How does a small helical protein hold on to a surface that is part greasy and part polar? The site considered here, on a BLUF domain-containing protein from Sphingobacteriaceae, mixes hydrophobic and aromatic side chains with charged groups and backbone atoms spread over strands, loops and helices. A binder has to fit that shape while leaving the polar groups with partners.

The target sequence is: MYFLIYTSYAKSTNEQMLSVLLVQAREKNKACGITGMLLYVRGTFIQLIEGEQAQVKSLYKVIQRDERHLAPVVLMEGEIAERFFSNWSMGYKSISAEQLASEESYKCLNSPSEENKHEIIQLFRILLNEHANYLPVENSFR

The starting design, an 80-residue minibinder, is: SDEEFEAIKHFAKLLALLYAKGNKEKARKAFKKLVKAVKEEFPDDDEVIDEIIEVLREAAKETGDTSFLEELIEILRSSS

Backbone model:
């Protein structure tokens, strides 16, 4: 199993455009066995995608040509034993500038890099738990 | 829009920080793409260019590394 985290500028993005992007991503991801989570942070995308290595790399090439994901940069990638988001073709969260400034867990998003990759991965795990607790039909262990 | 401009500045600063932390080839390539898009959206807008230069200077101050400034500013000021 393979994962890739990248950041990009979210050109000409509004709620309508994000809705269209999410629908398209979820359909394509399900067909290709890709799962992950997309963050929208101060007009940038930070996304984790995971699946078979060939599928993940192929999807990233598509992202590199998509005008909605301007100037994407891979922050980290590698092999993993198990998926983080096995039940989510694409989770989504918008993080406000206020949350980014005030919440300690989000501060790694101000300067995402190889140096703080552990904090970034841990943030995605926290966000996974928030999704599980929000869904009324899923059990929560906390 | 003001929101779009703030997002551009945020991402430009992020790319400068990535450059300073050793991701130079990837950050330079991405910065060139960002600059191309900025000049298409805000043609002949010196204020936008100056604001981006300021966030590059902020990144240099935060990292203590000024070596990237000349190169990224040159990319920003170029016509292509």
């Amino acid at each position: 199993m393979y994962f890739l985290i990248y950041t990009s500028y979210a050109k000409s993005t509004n709620e309508q455009m994000l809705s269209v992007l999410l629908v398209q991503a979820r359909e394509k991801n399900k067909a290709c066995g890709i799962t992950g989570m997309l963050l929208y942070v101060r007009g940038t995308f930070i996304q984790l995608i995971e699946g078979e290595q060939a599928q993940v790399k192929s999807l990233y090439k598509v992202i590199q040509r998509d005008e909605r994901h301007l100037a994407p940069v891979v922050l980290m990638e590698g092999e993993i034993a198990e998926r983080f988001f096995s039940n989510w073709s694409m989770g989504y969260k918008s993080i406000s500038a206020e949350q980014l400034a005030s919440e300690e867990s989000y501060k790694c998003l101000n300067s995402p890099s190889e140096e703080n990759k552990h904090e970034i991965i841990q943030l995605f795990r926290i966000l996974l738990n928030e999704h599980a607790n929000y869904l009324p039909v899923e059990n929560s262990f906390r | 829009s003001d929101e779009e401009f703030e997002a551009i500045k945020h991402f430009a600063k992020l790319l400068a920080l990535l450059y300073a932390k050793g991701n130079k080839e990837k950050a330079r390539k991405a910065f060139k793409k960002l600059v191309k898009a900025v000049k298409e959206e805000f043609p002949d807008d010196d204020e936008v260019i100056d604001e981006i230069i300021e966030v590059l200077r902020e990144a240099a101050k935060e990292t203590g590394d000024t070596s990237f400034l000349e190169e990224l500013i040159e990319i920003l000021r170029s016509s292509s």

Every structure and outcome here comes from computer modelling, with nothing measured in an assay. Mutations are always in the binder, and each design is compared with the template, the best design so far.

What do K21L, K26R and L34F do together? In helix 1, Lys21 grazes the target's Ser111 and Ser113. In helix 2, Lys26 brushes the target's Val73 and Val74, and Leu34 rests on its Tyr9.

Prediction: The design ranks worse. Arg26 packs on the target's Val74 and forms a salt bridge with its Glu77, Phe34 stays on Tyr9, and Leu21 only skims Ser111. The binder's Ala30 and Glu41 gain contacts while Ala37 loses one, so the contacts do not readily explain the drop.

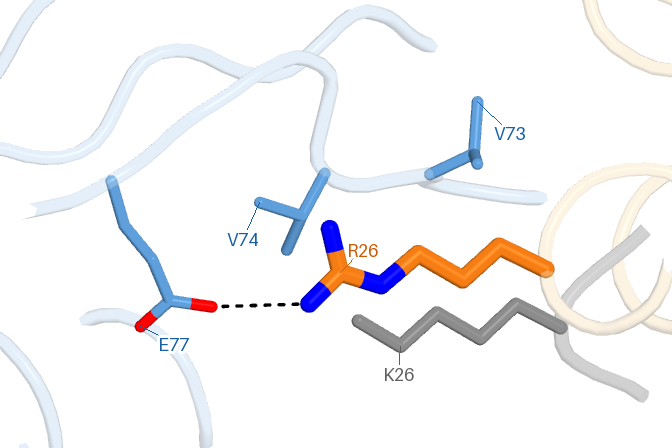
K26R is shown with the old side chain gray, the new one orange, and the target's Val73, Val74 and Glu77 blue. Dashes in these pictures mark polar contacts in a single prediction; the text goes by what most predictions agree on, which may be fewer bonds.

How does the template respond to A7S, F11H and K33Y? Ala7, in helix 1, lies against the target's Gly43. Phe11, a turn later, covers the target's Thr7, Ser8, Tyr9, Thr44 and Ala71, and Lys33 reaches Ala71 from helix 2.

Prediction: Computed affinity falls steeply, and no reliable binding pose emerges. The smaller, more polar histidine may fill Phe11's place poorly, but the three effects cannot be separated.

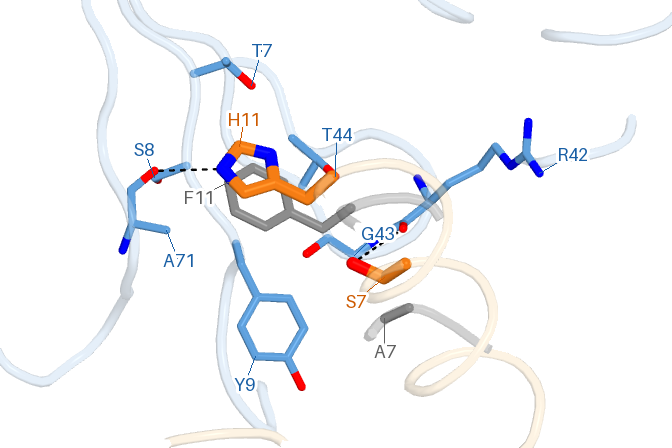
F11H and A7S appear with the target's Thr7, Tyr9, Gly43 and Ala71.

What follows from F11L and K21R? Leucine replaces the ring lying across the target's Tyr9 and Thr44, and arginine replaces the lysine near its Ser111.

Prediction: This design ranks far worse and cannot be placed with confidence. Leucine is hydrophobic but lacks a broad, flat face, which may matter here; Arg21 could also contribute.

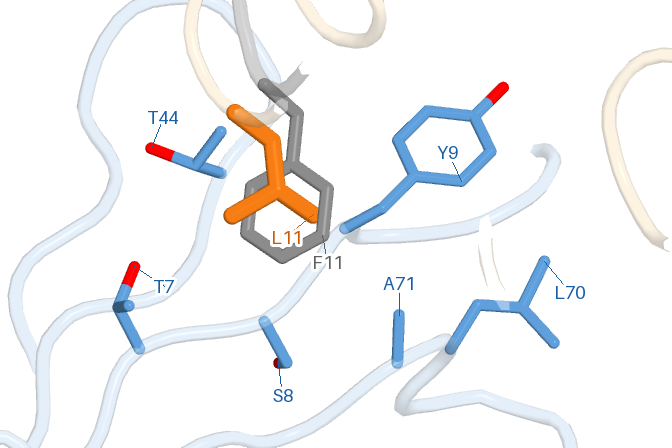
F11L is drawn with the target's Tyr9, Thr44 and Ala71.

What about F11S, L18K and A37L? Besides Phe11, these alter Leu18, which meets the target's Leu75 from helix 1, and Ala37, which meets its Leu70 from helix 2.

Prediction: Modelled affinity drops sharply, leaving the pose uncertain. Plausibly, serine leaves a cavity and lysine puts a charge against a greasy patch.

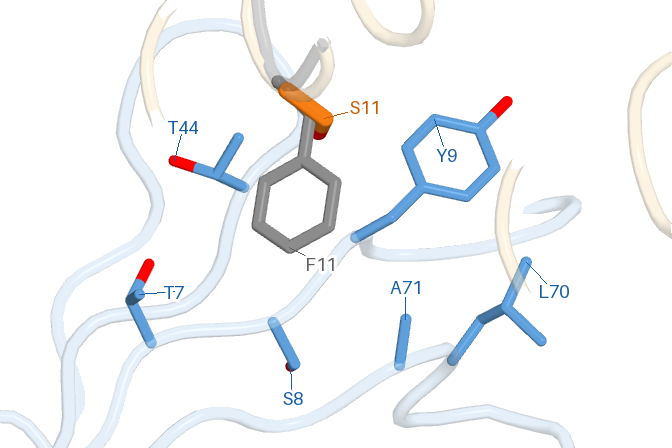
F11S is overlaid on the earlier pose, near the target's Tyr9, Thr44 and Ala71.

How do H10Q and L15M fare? Within helix 1, His10 packs against and hydrogen-bonds to the target's Arg42, while Leu15 just reaches its Val73.

Prediction: The pair ranks much worse, with no dependable pose. Glutamine can still form hydrogen bonds, so the missing ring may be the trouble, though Met15 cannot be ruled out.

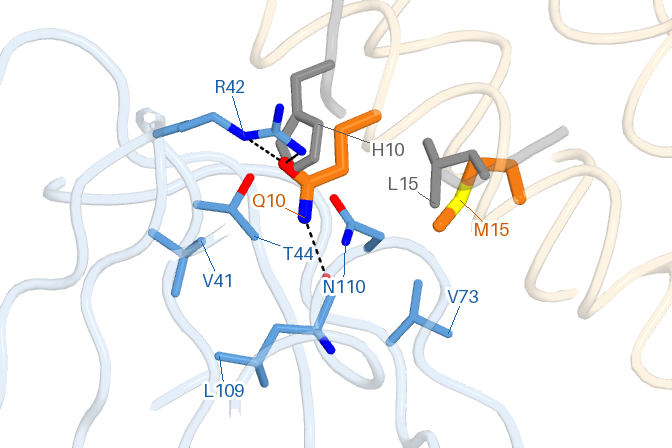
H10Q and L15M are shown with the target's Arg42, Thr44 and Val73.

What happens with A7N, L18E and A30Y? Ala7 and Leu18 touch the target's Gly43 and Leu75, and Ala30, in helix 2, touches its Ala71.

Prediction: Expected affinity falls a long way, and the arrangement of the complex becomes unclear. Enlarging the alanines may crowd the interface, and glutamate is an unlikely partner for leucine.

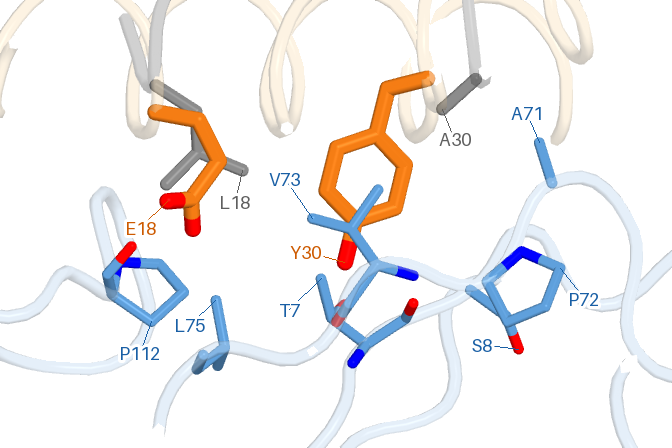
L18E and A30Y are laid onto the earlier pose beside the target's Ala71, Val73 and Leu75.

What does K33Q do alone? Lys33 leans on Ala71, in a loop of the target.

Prediction: Computed affinity rises, and this design becomes the template. Gln33 keeps the packing and adds a hydrogen bond to the backbone of Ala71. A neutral amide probably suits this loop better than a charged amine does.

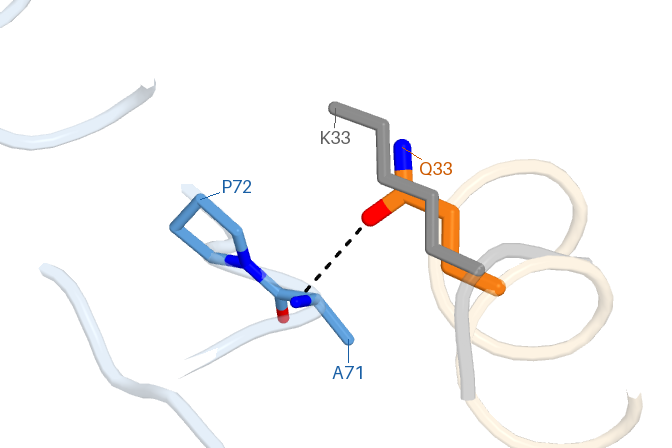
K33Q is seen beside the target's Ala71 and Pro72.

How does this template take A7I, I8V and K21M? Ala7 faces the target's Gly43, Ile8 packs on its Tyr9, and Lys21 lies loosely by its Ser111, Ser113 and Glu115.

Prediction: The design ranks far worse, without a trustworthy pose. Isoleucine may be too bulky at position 7, while valine may cover less of Tyr9.

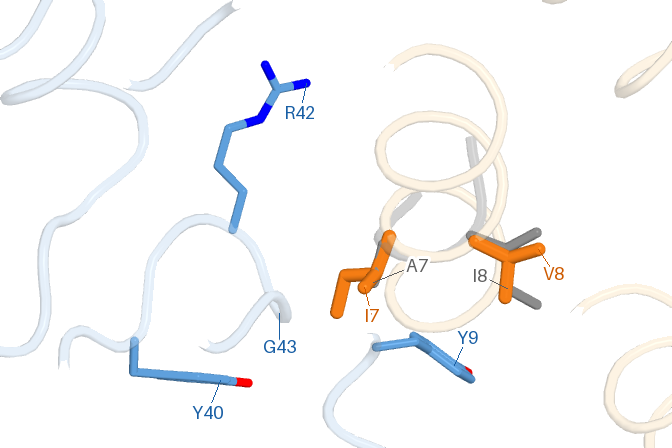
A7I and I8V appear with the target's Tyr9 and Gly43.

What is the effect of A7V by itself? It adds two methyl groups where Ala7 meets the target's Gly43.

Prediction: Modelled affinity plunges, and the binder has no well-defined placement. This time the loss belongs to one mutation. Glycine lets a helix approach closely, so there is probably little room beyond alanine's methyl; valine is also a poorer helix former.

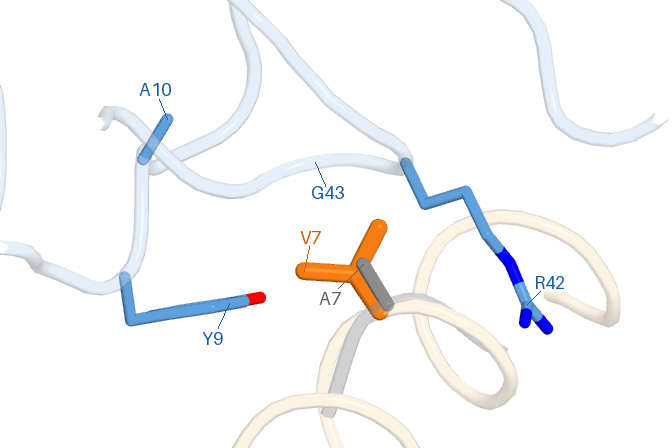
A7V is superimposed on the earlier pose, near the target's Tyr9, Arg42 and Gly43.

What comes of pairing A7Y with F11L? A ring enters opposite the target's Gly43, and another leaves the patch around its Thr7, Tyr9 and Ala71.

Prediction: The ranking is again much worse, and the pose is unresolved. Crowding at position 7 and underfilling at position 11 are both plausible.

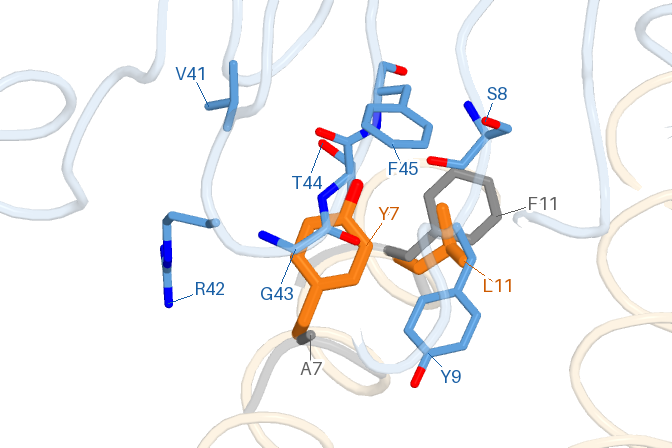
A7Y and F11L are laid onto the earlier pose with the target's Tyr9, Gly43 and Thr44.

Where do F11I and L18W lead? Both keep hydrophobic side chains in helix 1, where Phe11 covers the target's Tyr9 and its neighbours and Leu18 meets its Leu75.

Prediction: Expected affinity drops heavily, with no credible pose. Shape seems to count as well as greasiness: isoleucine cannot mimic a ring, and tryptophan may be oversized.

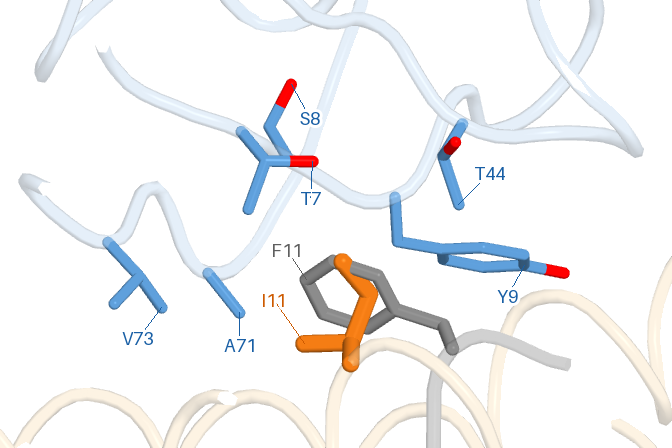
F11I is drawn among the target's Thr7, Tyr9, Thr44 and Ala71.

How do A7F, L34F and A37S combine? The original residues touch the target's Gly43, Tyr9 and Leu70, respectively.

Prediction: This design ranks far worse and finds no convincing placement. Phe34 appeared earlier in a complex that kept its pose, so bulk at position 7 is the likelier cause, although Ser37 is untested alone.

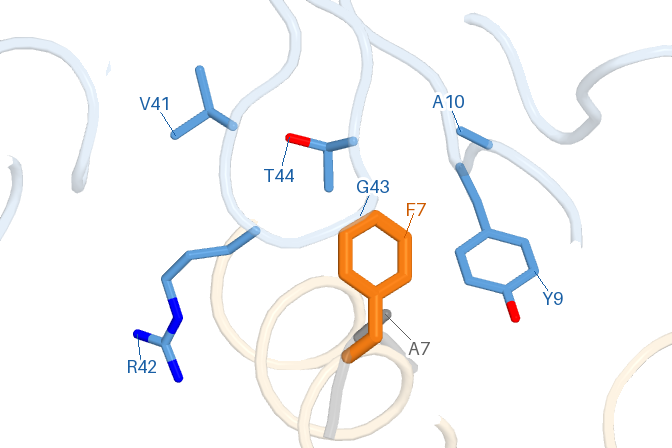
A7F is overlaid on the earlier pose beside the target's Arg42 and Gly43.

What do H10Y and F11Y bring? In this template, His10 packs on the target's Arg42, and Phe11 still spans its Thr7, Ser8, Tyr9, Thr44 and Ala71.

Prediction: The design ranks better and takes over as the template. Tyr11 keeps that packing and hydrogen-bonds to the backbones of the target's Thr7 and Ala71. Tyr10 extends from the target's Arg42 to Thr44 and Leu100 and bonds to the backbone of Leu109, while the binder's Leu14 gains contact with the target's Asn110. Rings tipped with hydroxyls seem suited to this mixed surface, though neither mutation can be credited separately.

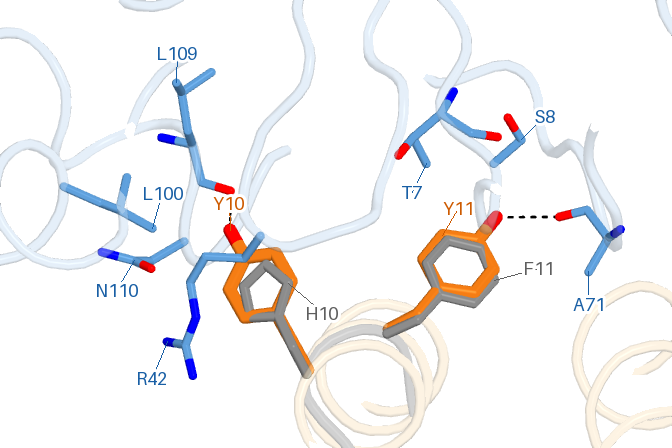
F11Y and H10Y are shown with the target's Thr7, Arg42, Ala71, Leu100 and Leu109.

What changes with E3P, E6D and L17N? Glu3 and Glu6, early in helix 1, have no lasting contact with the target, whereas Leu17 packs on its Ser111.

Prediction: Computed affinity rises, so all three mutations enter the template. Pro3 and Asp6 make no steady contacts, and Asn17 only brushes the target's Asn110 and Ser111. The binder's Lys26 now packs on the target's Val73, Glu41 hydrogen-bonds to the target's Tyr9, and Ala30 leaves the target's Ala71. The mutated residues' own contacts do not explain the gain; a small shift in seating might.

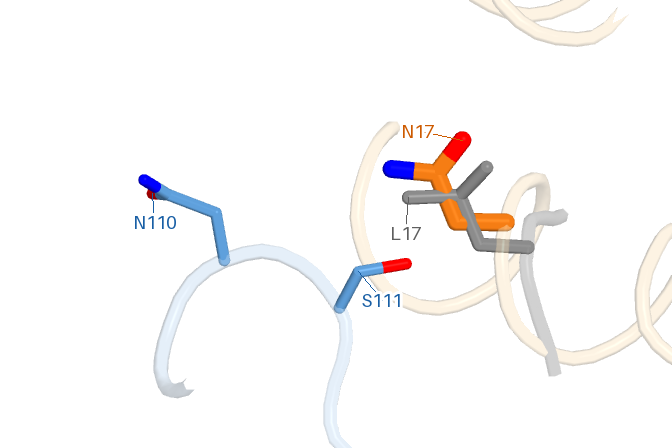
L17N appears next to the target's Asn110 and Ser111.

How do K26L and K29R play out in helix 2? Lys26 lies along the target's Val73 and hydrogen-bonds to the backbone of its Val74, while Lys29 has no regular partner on the target.

Prediction: Modelled affinity falls sharply. Leu26 only grazes those valines, and Arg29 makes no steady contact. Despite a new salt bridge from Lys21 to the target's Glu115 and renewed packing by Ala30, the template's hydrogen bonds from Tyr10 to the target's Asn110 and from Lys21 to its Ser111 vanish. Leucine's inability to bond to the strand may unsettle the wider interface.

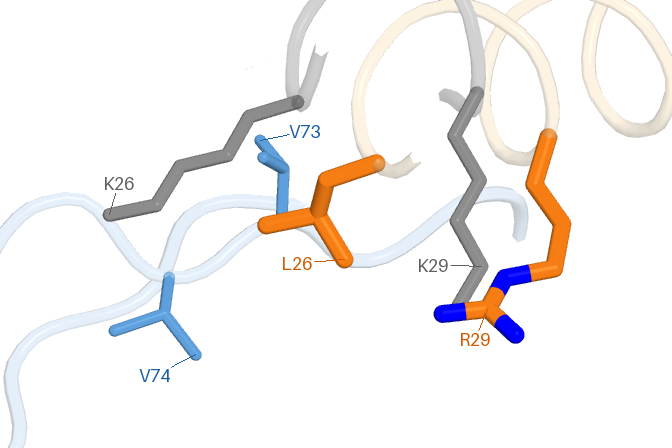
K26L and K29R are drawn with the target's Val73 and Val74.

What results from E4P, K26L and A37L? Glu4 has no steady target contact, Lys26 holds the target's Val73 and Val74, and Ala37 is now barely within reach of its Leu70.

Prediction: The design ranks much worse. Pro4 skims the target's Tyr9, and Leu26 again makes only glancing contact. Leu37 packs on the target's Tyr9 and Leu70, apparently displacing the binder's Leu34 from Tyr9. The same hydrogen bonds from Tyr10 and Lys21 disappear, so the added packing seems a poor exchange.

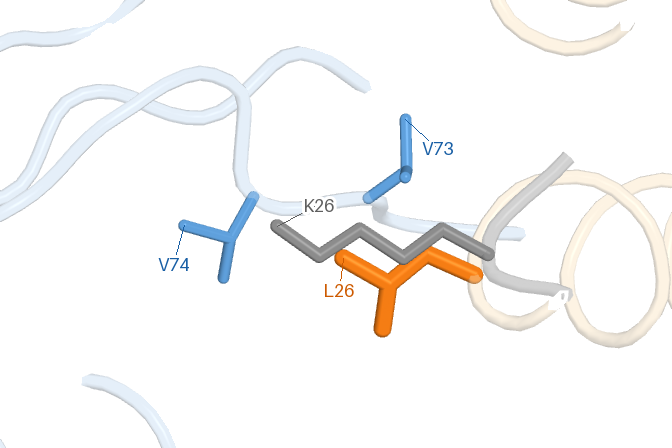
K26L is seen against the target's Val73 and Val74.

What does E41L do on its own? Glu41, in helix 2, hydrogen-bonds to the target's Tyr9 and packs against its Lys11.

Prediction: Expected affinity falls. Leu41 makes no lasting contact, although the binder's Ala30 regains the target's Ala71. Glutamate probably fits because it can accept a hydrogen bond and sits near a positive charge.

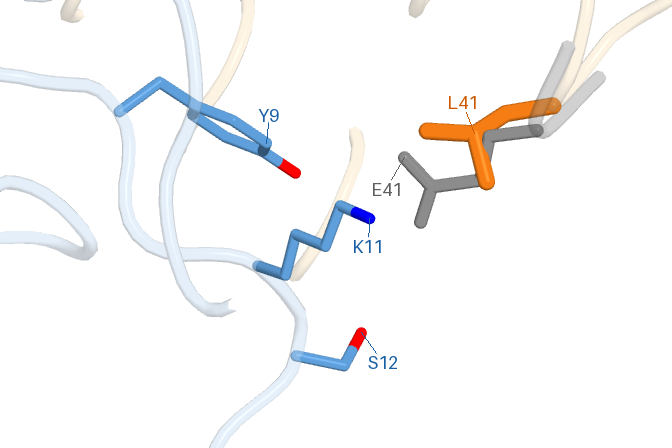
E41L is shown near the target's Tyr9, Lys11 and Ser12.

How do A7P and Y10N affect helix 1? Ala7 now touches the target's Tyr9 and Gly43. Tyr10 packs on the target's Val41, Arg42, Thr44 and Leu100 and hydrogen-bonds to its Asn110.

Prediction: The pair ranks far worse, with no secure pose. Proline may distort the helix, and asparagine is probably too short to span what tyrosine covers.

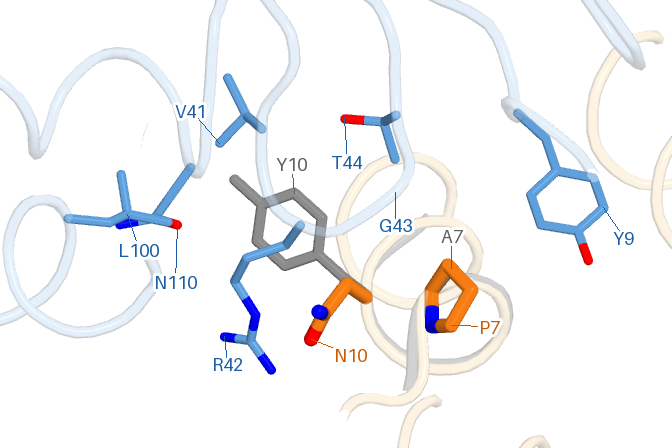
Y10N and A7P are superimposed on the earlier pose with the target's Arg42, Gly43, Leu100 and Asn110.

What is the result of L18A, A30V and A37L? Leu18 rests on the target's Val73 and Leu75, Ala30 on its Val73, and Ala37 lightly on its Leu70.

Prediction: Computed affinity drops steeply. Ala18 and Val30 make only faint contacts, and Leu37 again reaches the target's Tyr9 and Leu70 as Leu34 loses Tyr9. Asn17 settles on the target's Ser111, but Lys26 loses its packing and Tyr10 its hydrogen bond. Shrinking one side chain while enlarging others probably spoils the fit along the target's strand.

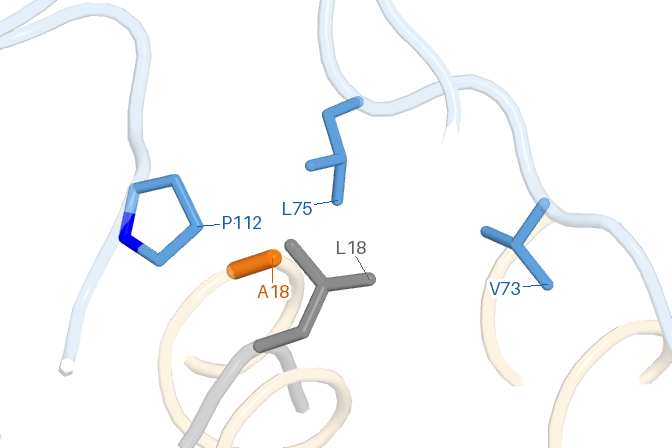
L18A is drawn with the target's Val73, Leu75 and Pro112.

The best design overall carries E3P, E6D, H10Y, F11Y, L17N and K33Q. It ranks far better than the start, and its interface is predicted with confidence.

Its sequence is: SDPEFDAIKYYAKLLANLYAKGNKEKARKAFKQLVKAVKEEFPDDDEVIDEIIEVLREAAKETGDTSFLEELIEILRSSS

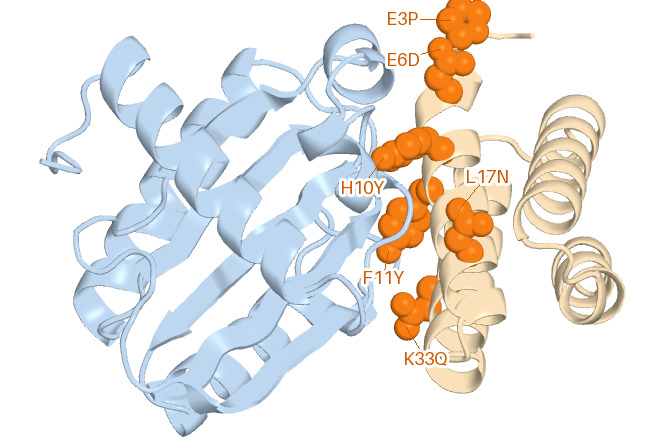
The whole final complex shows the target in pale blue, the binder in pale orange, and the side chains changed from the start as orange spheres.

For this target, the predictions favor tyrosines at binder positions 10 and 11, one reaching from the target's Arg42 to Leu100 and Asn110, the other covering Tyr9 and bonding to the backbones of Thr7 and Ala71. They favor alanine at position 7, opposite the target's Gly43. Around this core, the binder's Ile8 and Leu34 pack on the target's Tyr9, Leu14 on its Pro112, and Leu18 and Ala30 on its Val73 strand. Polar side chains complete the interface: Lys21 by the target's Ser111, Lys26 by its Val74 backbone, Gln33 by its Ala71, and Glu41 by its Tyr9 and Lys11.

The predictions argue most directly against valine at position 7 and leucine at position 41. Evidence from combined mutations also discourages other replacements for Ala7, smaller or nonaromatic residues at 10 and 11, charge or a large size change at 18, leucine at 26, and extra bulk at 30 and 37.